Designing a minibinder against DsbA

The target is the bacterial disulfide bond formation protein DsbA.

Target sequence: MEPIQISYFSDVLCVWAYIAQIRLDELTTVFQNQVAIEYHFVPVFGNAREKLESRWREKGGLKGYSNHVLEAVQKFDHIAVDPDIWTGVTPPSSTSCHLFLYSIQLLETKGVIPKSEKIFEKAVWSCREAFFTKLANISDRAVQFALAEELGLPIAALEQQIDSGEAYALLSKDLELVKEHAVTVSPTLIFNEGRQRLNGNVGYRVIEANIRELLHNPPEEQSWC

Starting binder sequence: MLTKKELIEIFAQFGVIAEFEDGRVTLSFVDEDGEPIDPFDMSEDEAVFLISMANAARNRKDD

Structure prediction before any mutation:
């Protein structure tokens, strides 16, 4: 029986995806080969300055959004956020960091780095942690490569994935998937052929219950239609 | 048996927007502007029950 397929869409600058990452890690621990997670990026902070200057203008702009993030994290003990989040550093676009993370996915797919060590997931976490706890500008290539160096990753090979255009091809593929599936929220989980979809701040128990339901009731061909 | 309308109302009590269309179910933990919210916690039993009911309901035509 094939594993439950989960398409996970997130933005690296999104606090809700930062809160949620431990839930994805737990799913892989609990379900092991019964689930297969495909990681995708939806750039809801693709133009972060415009988003915060226009859509949040009447809610206090950059400072208002910073306070929103700080309020959102108060009840979650597993993460830390610097009190100057967003105001102390304002990355202009999440897509720069996503290109860096796509380059890691490419090296895993090509066998340059082993998938078994979960390097991609560790790199995503390192990027989120650097932004949220240390106010690092993760849109900056030098910051990204410093994180890769800490993880023991081959910098020249990563840079080649970006400079050759291959990382941009993955960006384009995800933008097509985002459009095809109308993904507008980070994070979003889409299961199997799309029969179930969970958007936003979804608690672990809801995700687990949905997986257990799918394992007991295998996909039907017509559920997508 | 809970109807799709009843399930939508029950999910709303947990801060969840439930949508049923073409044999699919979407559960959204967001506000009316599409911004993620802090949902009410579901217990394990509540999650199991509601997810099972939503999956059963997604294929019915008469709701």
């Amino acid at each position: 029986m094939e594993p439950i397929q989960i398409s996970y869409f997130s933005d690296v600058l999104c606090v809700w995806a930062y809160i949620a990452q431990i839930r994805l890690d737990e799913l892989t621990t609990v379900f092991q080969n019964q689930v297969a997670i495909e990681y995708h990026f939806v750039p809801v902070f693709g133009n972060a300055r415009e988003k915060l200057e226009s859509r949040w203008r009447e809610k206090g702009g950059l400072k208002g959004y910073s306070n929103h993030v700080l309020e959102a994290v108060q009840k979650f003990d597993h993460i830390a956020v610097d009190p100057d989040i967003w105001t102390g550093v304002t990355p202009p676009s999440s897509t720069s960091c996503h290109l860096f993370l796509y380059s890691i996915q490419l090296l895993e797919t090509k066998g340059v780095i082993p998938k078994s060590e979960k390097i991609f997931e560790k790199a995503v976490w390192s990027c989120r942690e650097a932004f949220f706890t240390k106010l690092a500008n993760i849109s900056d290539r030098a910051v990204q490569f410093a994180l890769a160096e800490e993880l023991g990753l081959p910098i020249a090979a990563l840079e080649q994935q970006i400079d050759s255009g291959e990382a941009y091809a993955l960006l384009s593929k995800d933008l097509e998937l985002v459009k095809e599936h109308a993904v507008t929220v980070s994070p979003t989980l889409i299961f199997n052929e799309g029969r179930q979809r969970l958007n936003g701040n979804v608690g672990y128990r809801v995700i687990e219950a949905n997986i257990r339901e799918l394992l007991h009731n295998p996909p039907e061909e017509q559920s997508w239609c | 048996m809970l109807t799709k309308k009843e399930l939508i109302e029950i999910f709303a009590q947990f801060g969840v927007i439930a949508e049923f269309e073409d044999g699919r179910v979407t559960l959204s933990f967001v506000d009316e502007d599409g911004e993620p919210i802090d949902p009410f916690d579901m217990s394990e039993d509540e999650a199991v029950f509601l997810i099972s009911m939503a999956n059963a309901a997604r294929n019915r035509k008469d709701d």

Everything said here about structures and binding comes from computed predictions, not from measurements.

The first mutant changes Phe29 to Gln in the binder's second strand, and it ranks far lower than the starting design. Phe29 pairs its backbone with target Asn199 and rests against Asn201, Val202 and Val206. With Gln, the binder cannot be placed reliably on the target. A flexible polar side chain is probably a poor substitute for a ring beside two valines. The starting design remains the running best.

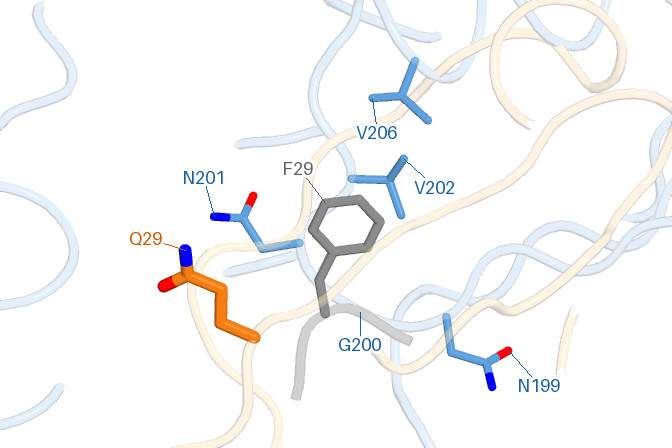
Binder Phe29 (gray) to Gln (orange), overlaid on the earlier pose, with target Asn199, Gly200, Asn201, Val202 and Val206 in blue. In every panel, a dashed line is a polar contact in that particular model; the text goes by what most predictions agree on, which may be fewer bonds.

Ala47 to Ile, in the binder's second helix, leaves predicted affinity about the same. Ala47 only grazes target Arg205, Val206 and Ala209, whereas Ile settles against Arg205 and Val206. Binder Phe29 also gains a backbone hydrogen bond to target Asn201, which binder Pro36 now contacts too. The added contacts bring no evident benefit, and the edit is dropped.

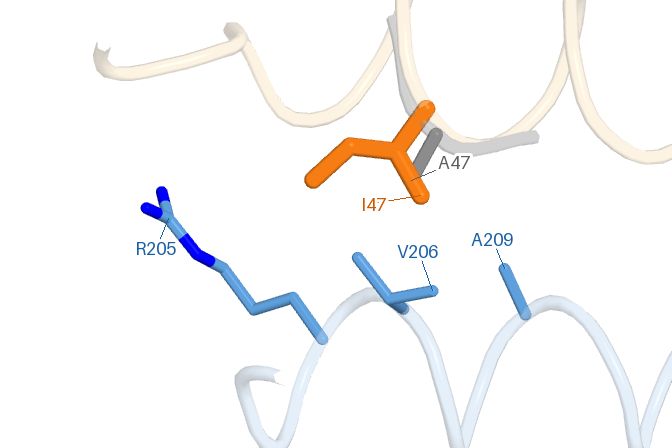
Binder Ala47 to Ile, with target Arg205, Val206 and Ala209.

Changing binder Leu27 to Tyr in the second strand is expected to reduce affinity. Both residues pair their backbones with target Arg197 and Asn199 and lie against Leu198. Elsewhere, binder Glu35 loses its salt bridge to target Arg55, and binder Ile37 its backbone hydrogen bond to target Asn201. Fitting the long phenol side chain may displace the binder's loop. Leu stays.

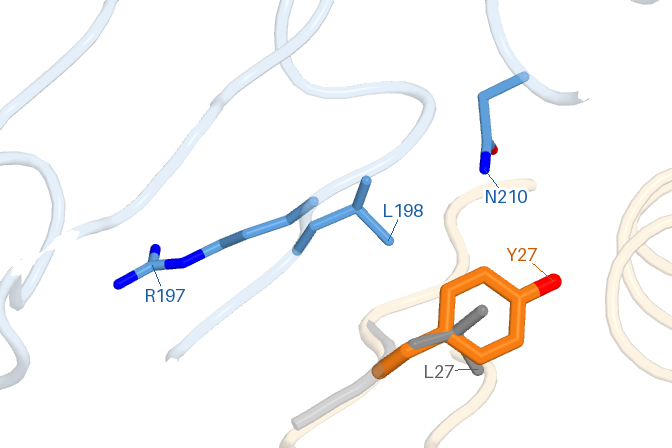
Binder Leu27 to Tyr, with target Arg197, Leu198 and Asn210.

The mutant with binder Phe29 to Tyr ranks far below the running best. Only a hydroxyl is added to the ring that meets target Asn201, Val202 and Val206, yet no dependable binding arrangement emerges. The site may have little room for a polar group at the ring's tip, so Phe is retained.

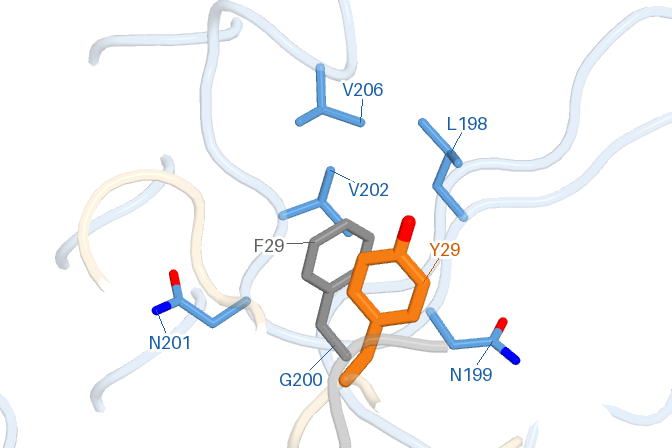
Binder Phe29 to Tyr, with target Leu198 through Val202 and Val206.

In the binder's loop, Ile37 to Leu ranks lower and is not kept. The backbone hydrogen bond to target Asn201 survives, and binder Ala47 even gains contact with target Val206. These contacts do not explain the decline, although moving the side chain's branch point could alter the loop's preferred shape.

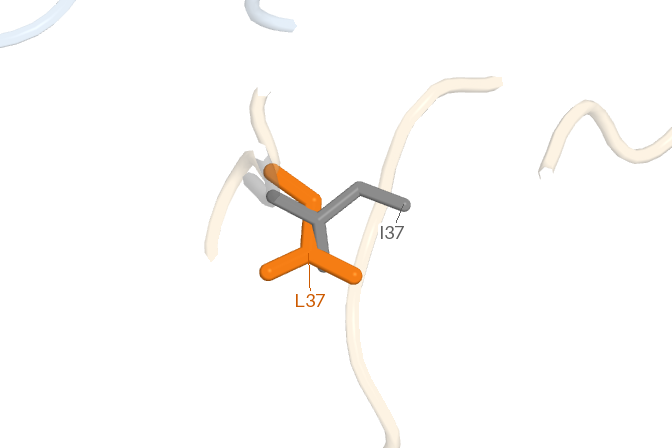
Binder Ile37 to Leu, with no target residue near enough to draw.

Next door, binder Pro36 to Leu is expected to reduce affinity greatly. Pro36 nestles against target Trp16 and Gly200, while the Leu mutant has no trustworthy placement. Proline offers a compact surface to an aromatic ring and also restricts the backbone, and the larger, freer Leu plausibly gives up both advantages. The edit is discarded.

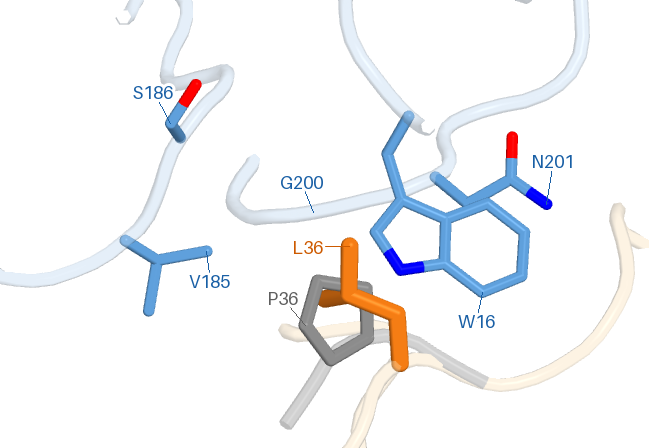
Binder Pro36 to Leu, with target Trp16, Val185, Ser186, Gly200 and Asn201.

Trimming Val48 to Ala in the binder's second helix leaves the ranking essentially unchanged. Either side chain only brushes target Ala209, and in the mutant binder Ala47 gains contact with target Arg205. Val48 seems to contribute little in this arrangement, and the starting design is still the running best.

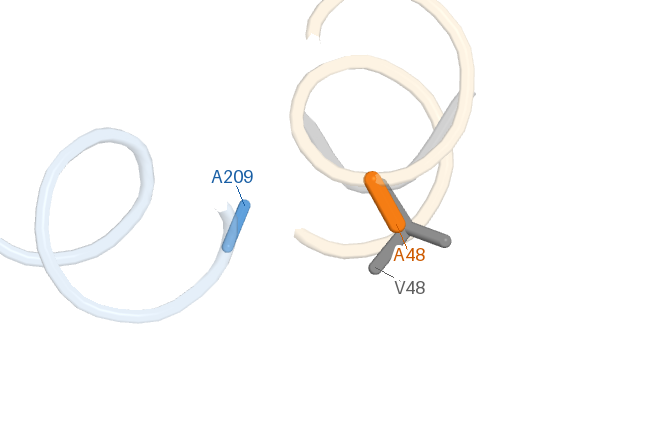
Binder Val48 to Ala, with target Ala209.

Binder Ala47 to Gln is expected to enhance affinity. Gln makes real contact with target Val206, and more of the helix engages: binder Asp45 forms a salt bridge with target Arg205, binder Val48 leans on that same arginine, and binder Arg58 pairs with target Glu213. The bridge from binder Glu35 to target Arg55 is lost. Since Ile also reaches Val206 without benefit, the gain may come from a resettled helix and its new charge pairs. This mutant becomes the running best.

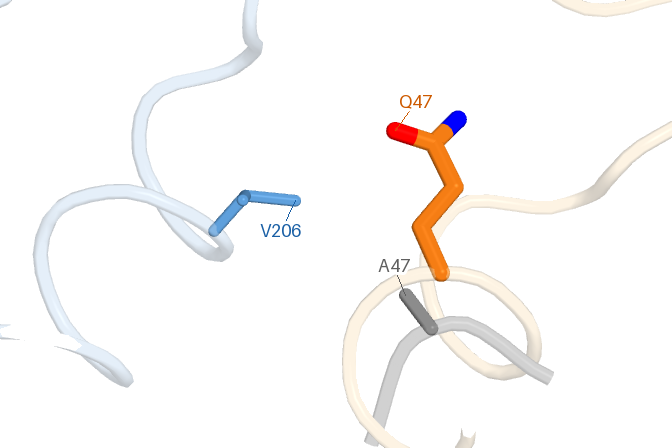
Binder Ala47 to Gln, with the old binder overlaid on the new pose and target Val206 drawn.

A double mutant, binder Leu27 to His and Ile37 to His, ranks higher than the running best. His27 preserves the backbone pairing with target Arg197 and Asn199 and the contact with Leu198. Binder Ile37 by now only skims target Asn201, and His37 is similarly marginal against Trp16 and Asn201. Such small differences do not account for the gain, and neither edit can be credited alone. Both are carried forward with Gln47.

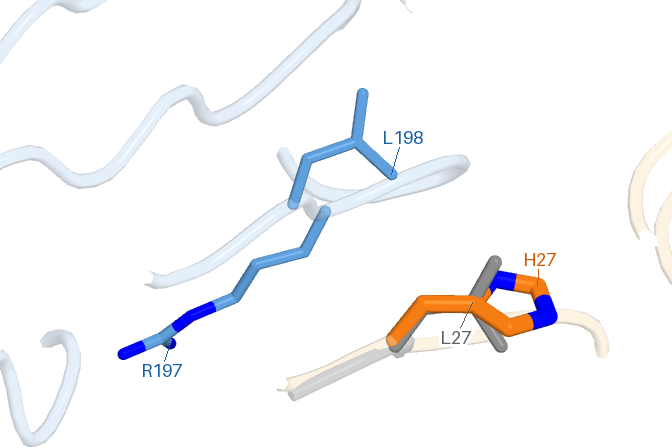
Binder Leu27 to His, with target Arg197 and Leu198.

With Thr26 to Leu in the second strand, the binder ranks far lower. Thr26 lies against target Arg197, between two binder residues that hydrogen bond to the target's backbone, and with Leu the complex is no longer predicted with confidence. Threonine is beta-branched and favors extended strands, so it may help hold this pairing in shape. Thr is kept.

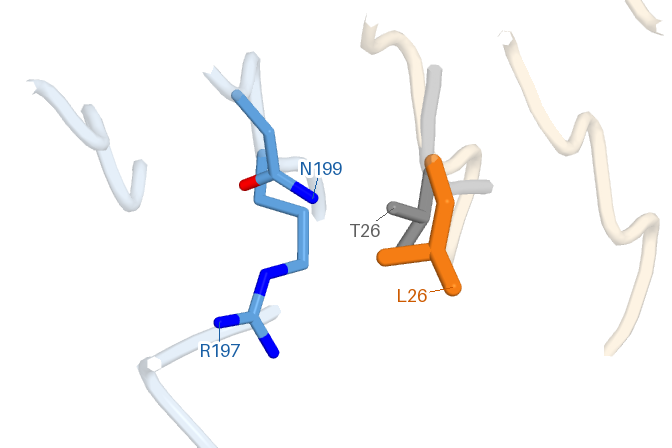
Binder Thr26 to Leu, with target Arg197 and Asn199.

Little change in affinity is expected from Asp33 to Ser in the binder's loop. Asp33 makes a backbone hydrogen bond to target Arg55 and a salt bridge with Lys59, while Ser retains only a faint contact with Lys59. These polar links appear dispensable, perhaps because water competes for them. The running best keeps Asp.

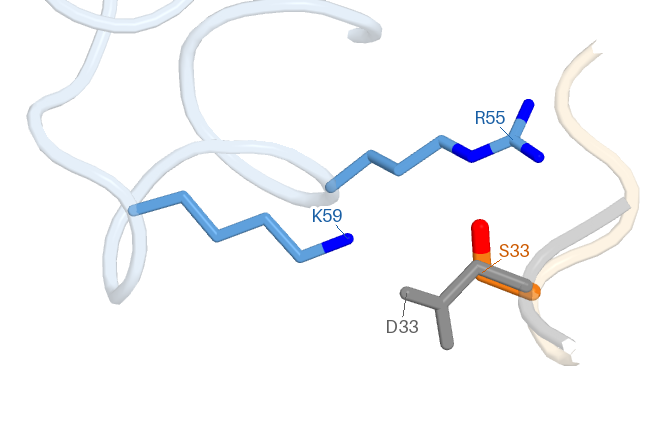
Binder Asp33 to Ser, with target Arg55 and Lys59.

Combining binder Phe29 to Leu with Pro36 to Ala gives a mutant that ranks far lower. Leu29 holds the backbone bond to target Asn199 but loses the ring's contacts with Asn201 and Val202. Ala36 keeps proline's contacts with target Trp16, Gly200 and Asn201 and adds a backbone hydrogen bond to Trp16. The missing aromatic ring is a plausible cause, but so is a looser loop, and the pair cannot separate them. Neither edit is kept.

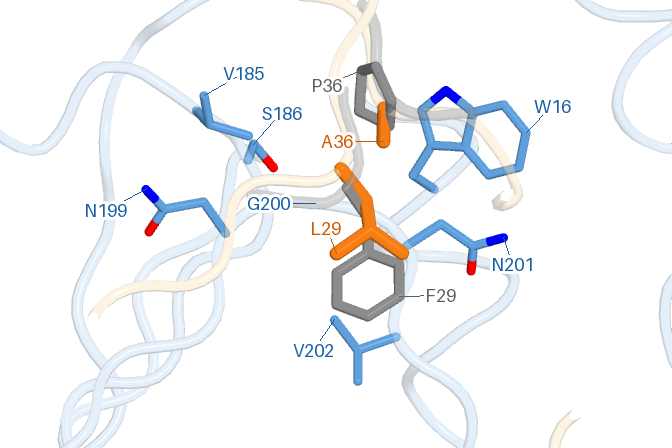
Binder Phe29 to Leu and Pro36 to Ala, with target Trp16, Val185, Ser186 and Asn199 through Val202.

Near the end of the binder's second helix, Asn59 to Arg is expected to enhance affinity. Asn59 has no consistent contact with the target, whereas Arg forms a salt bridge with target Glu213 and lies against Asn217. Its length and positive charge probably extend the interface, joining binder Arg58 at the same glutamate. The edit enters the running best.

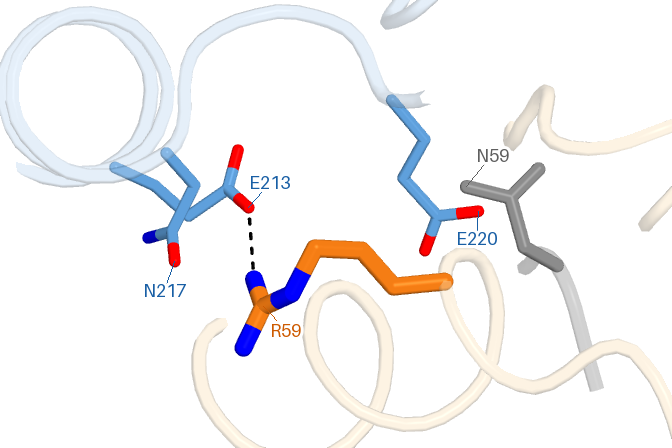
Binder Asn59 to Arg, with target Glu213, Asn217 and Glu220.

Cutting binder Phe29 to Ala sends the ranking far lower. The backbone bond to target Asn199 persists and binder Pro36 gains one to target Trp16, but the contacts of position 29 with target Asn201 and Val202 disappear. This single edit suggests that strand pairing is not enough here without the ring covering the adjacent surface. Phe stays.

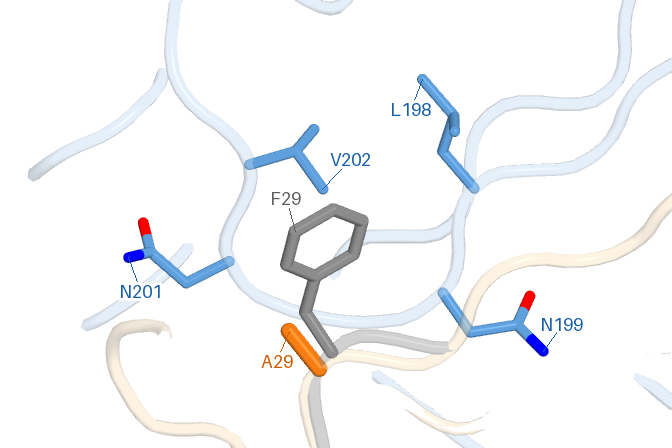
Binder Phe29 to Ala, with target Leu198, Asn199, Asn201 and Val202.

A charge reversal in the binder's second helix, Glu44 to Arg, is expected to reduce affinity sharply. Both side chains lie against target Arg205, so the edit puts like charges together. Farther away, binder Asp38 no longer rests against target Lys75, nor binder Arg59 against target Asn217. Repulsion may be shifting the whole binder, and the edit is set aside.

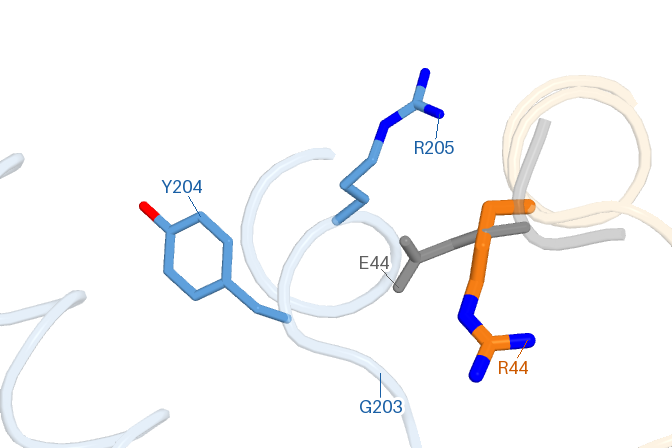
Binder Glu44 to Arg, with target Gly203, Tyr204 and Arg205.

Glu35 to Trp in the binder's loop, together with Ile51 to Asn in its second helix, ranks far below the running best. Trp35 keeps the contact with target Trp56 and adds Lys51, while Asn51 keeps target Val206 and adds a hydrogen bond to Asn210. Binder Pro36 gains a backbone bond to target Trp16, but binder Asn55 loses its close fit against target Gln196. A polar amide beside Val206 could cost more than the new contacts return, though either edit may be responsible. Both are dropped.

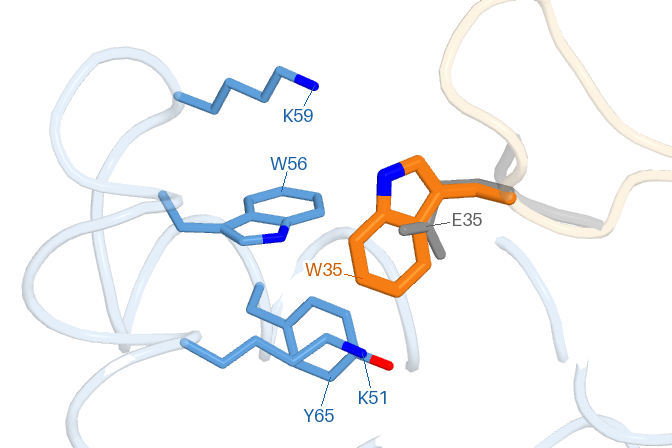
Binder Glu35 to Trp, with target Lys51, Trp56, Lys59 and Tyr65.

Binder Ile51 to Leu, made alone, ranks far lower and is not adopted. Both isomers touch target Val206, so the contacts offer no explanation. Because size and hydrophobicity hardly change, the particular branched shape of Ile seems to matter.

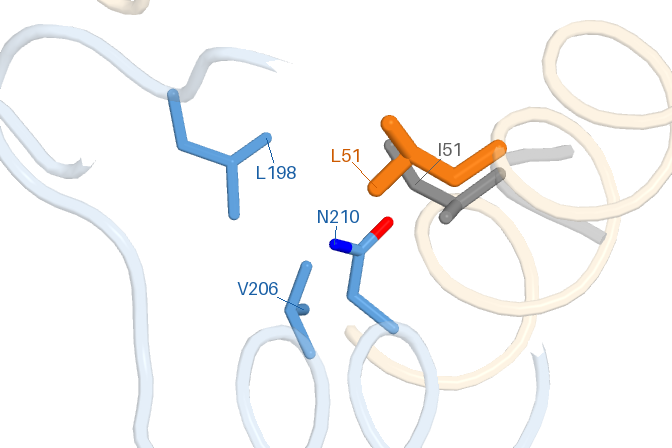
Binder Ile51 to Leu, with target Leu198, Val206 and Asn210.

Asp38 to Thr, in the binder's loop, ranks about level with the running best. Asp38 lies against target Lys75, forms a salt bridge with it and hydrogen bonds to Asn201. Thr keeps only the bond to Asn201, which suggests that the lysine pairing adds little. The edit is not carried forward.

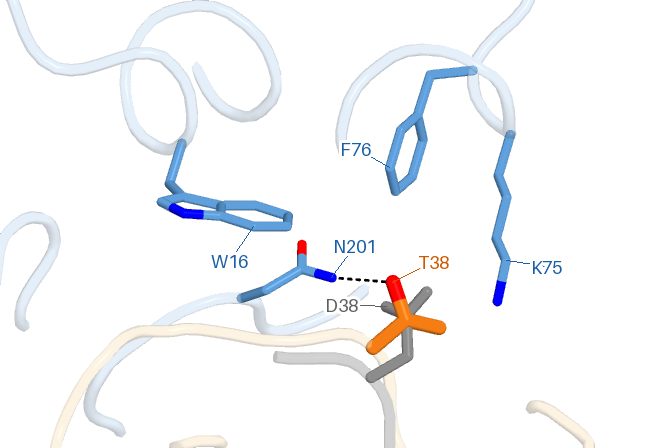
Binder Asp38 to Thr, with target Trp16, Lys75, Phe76 and Asn201.

The best design overall carries Leu27 to His, Ile37 to His, Ala47 to Gln and Asn59 to Arg. It ranks far higher than the starting design, and its interface is predicted with confidence.

Final binder sequence: MLTKKELIEIFAQFGVIAEFEDGRVTHSFVDEDGEPHDPFDMSEDEQVFLISMANAARRRKDD

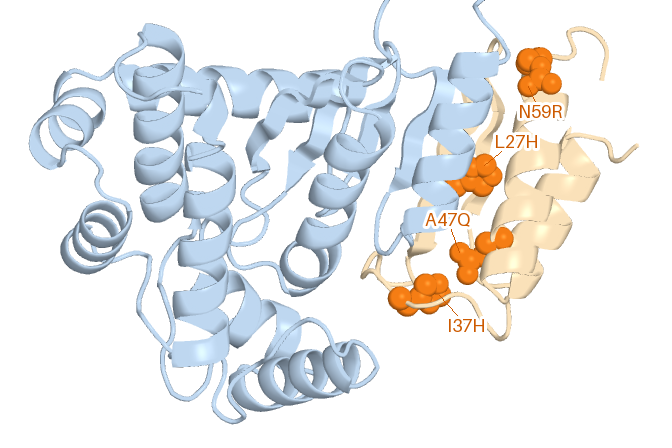
The final complex, with the target pale blue, the binder pale orange and the side chains that differ from the start as orange spheres.

The predictions favor a binder that pairs a strand with the target's, using the backbones of binder Val25, His27 and Phe29 to meet target Arg195, Arg197 and Asn199. Along that strand they favor Thr at 26 and especially Phe at 29, whose ring covers target Asn201 and Val202. In the binder's loop, a compact Pro36 suits target Trp16 and Gly200. Histidines at binder positions 27 and 37 are supported only as a pair.

On the binder's second helix, the predictions favor Gln47 and the branched, hydrophobic Ile51 against target Val206, flanked by complementary charges: binder Glu44 and Asp45 near target Arg205, and binder Arg58 and Arg59 at target Glu213. The loop's salt bridges to target Lys59 and Lys75 each appear optional.

In the binder, the predictions argue against replacing Phe29, even with Tyr, and against Tyr at 27, a positive charge at 44, or Leu at 26, 36, 37 or 51. Extra contacts alone do not ensure higher predicted affinity, which appears to depend more on side-chain shape and well-placed charge.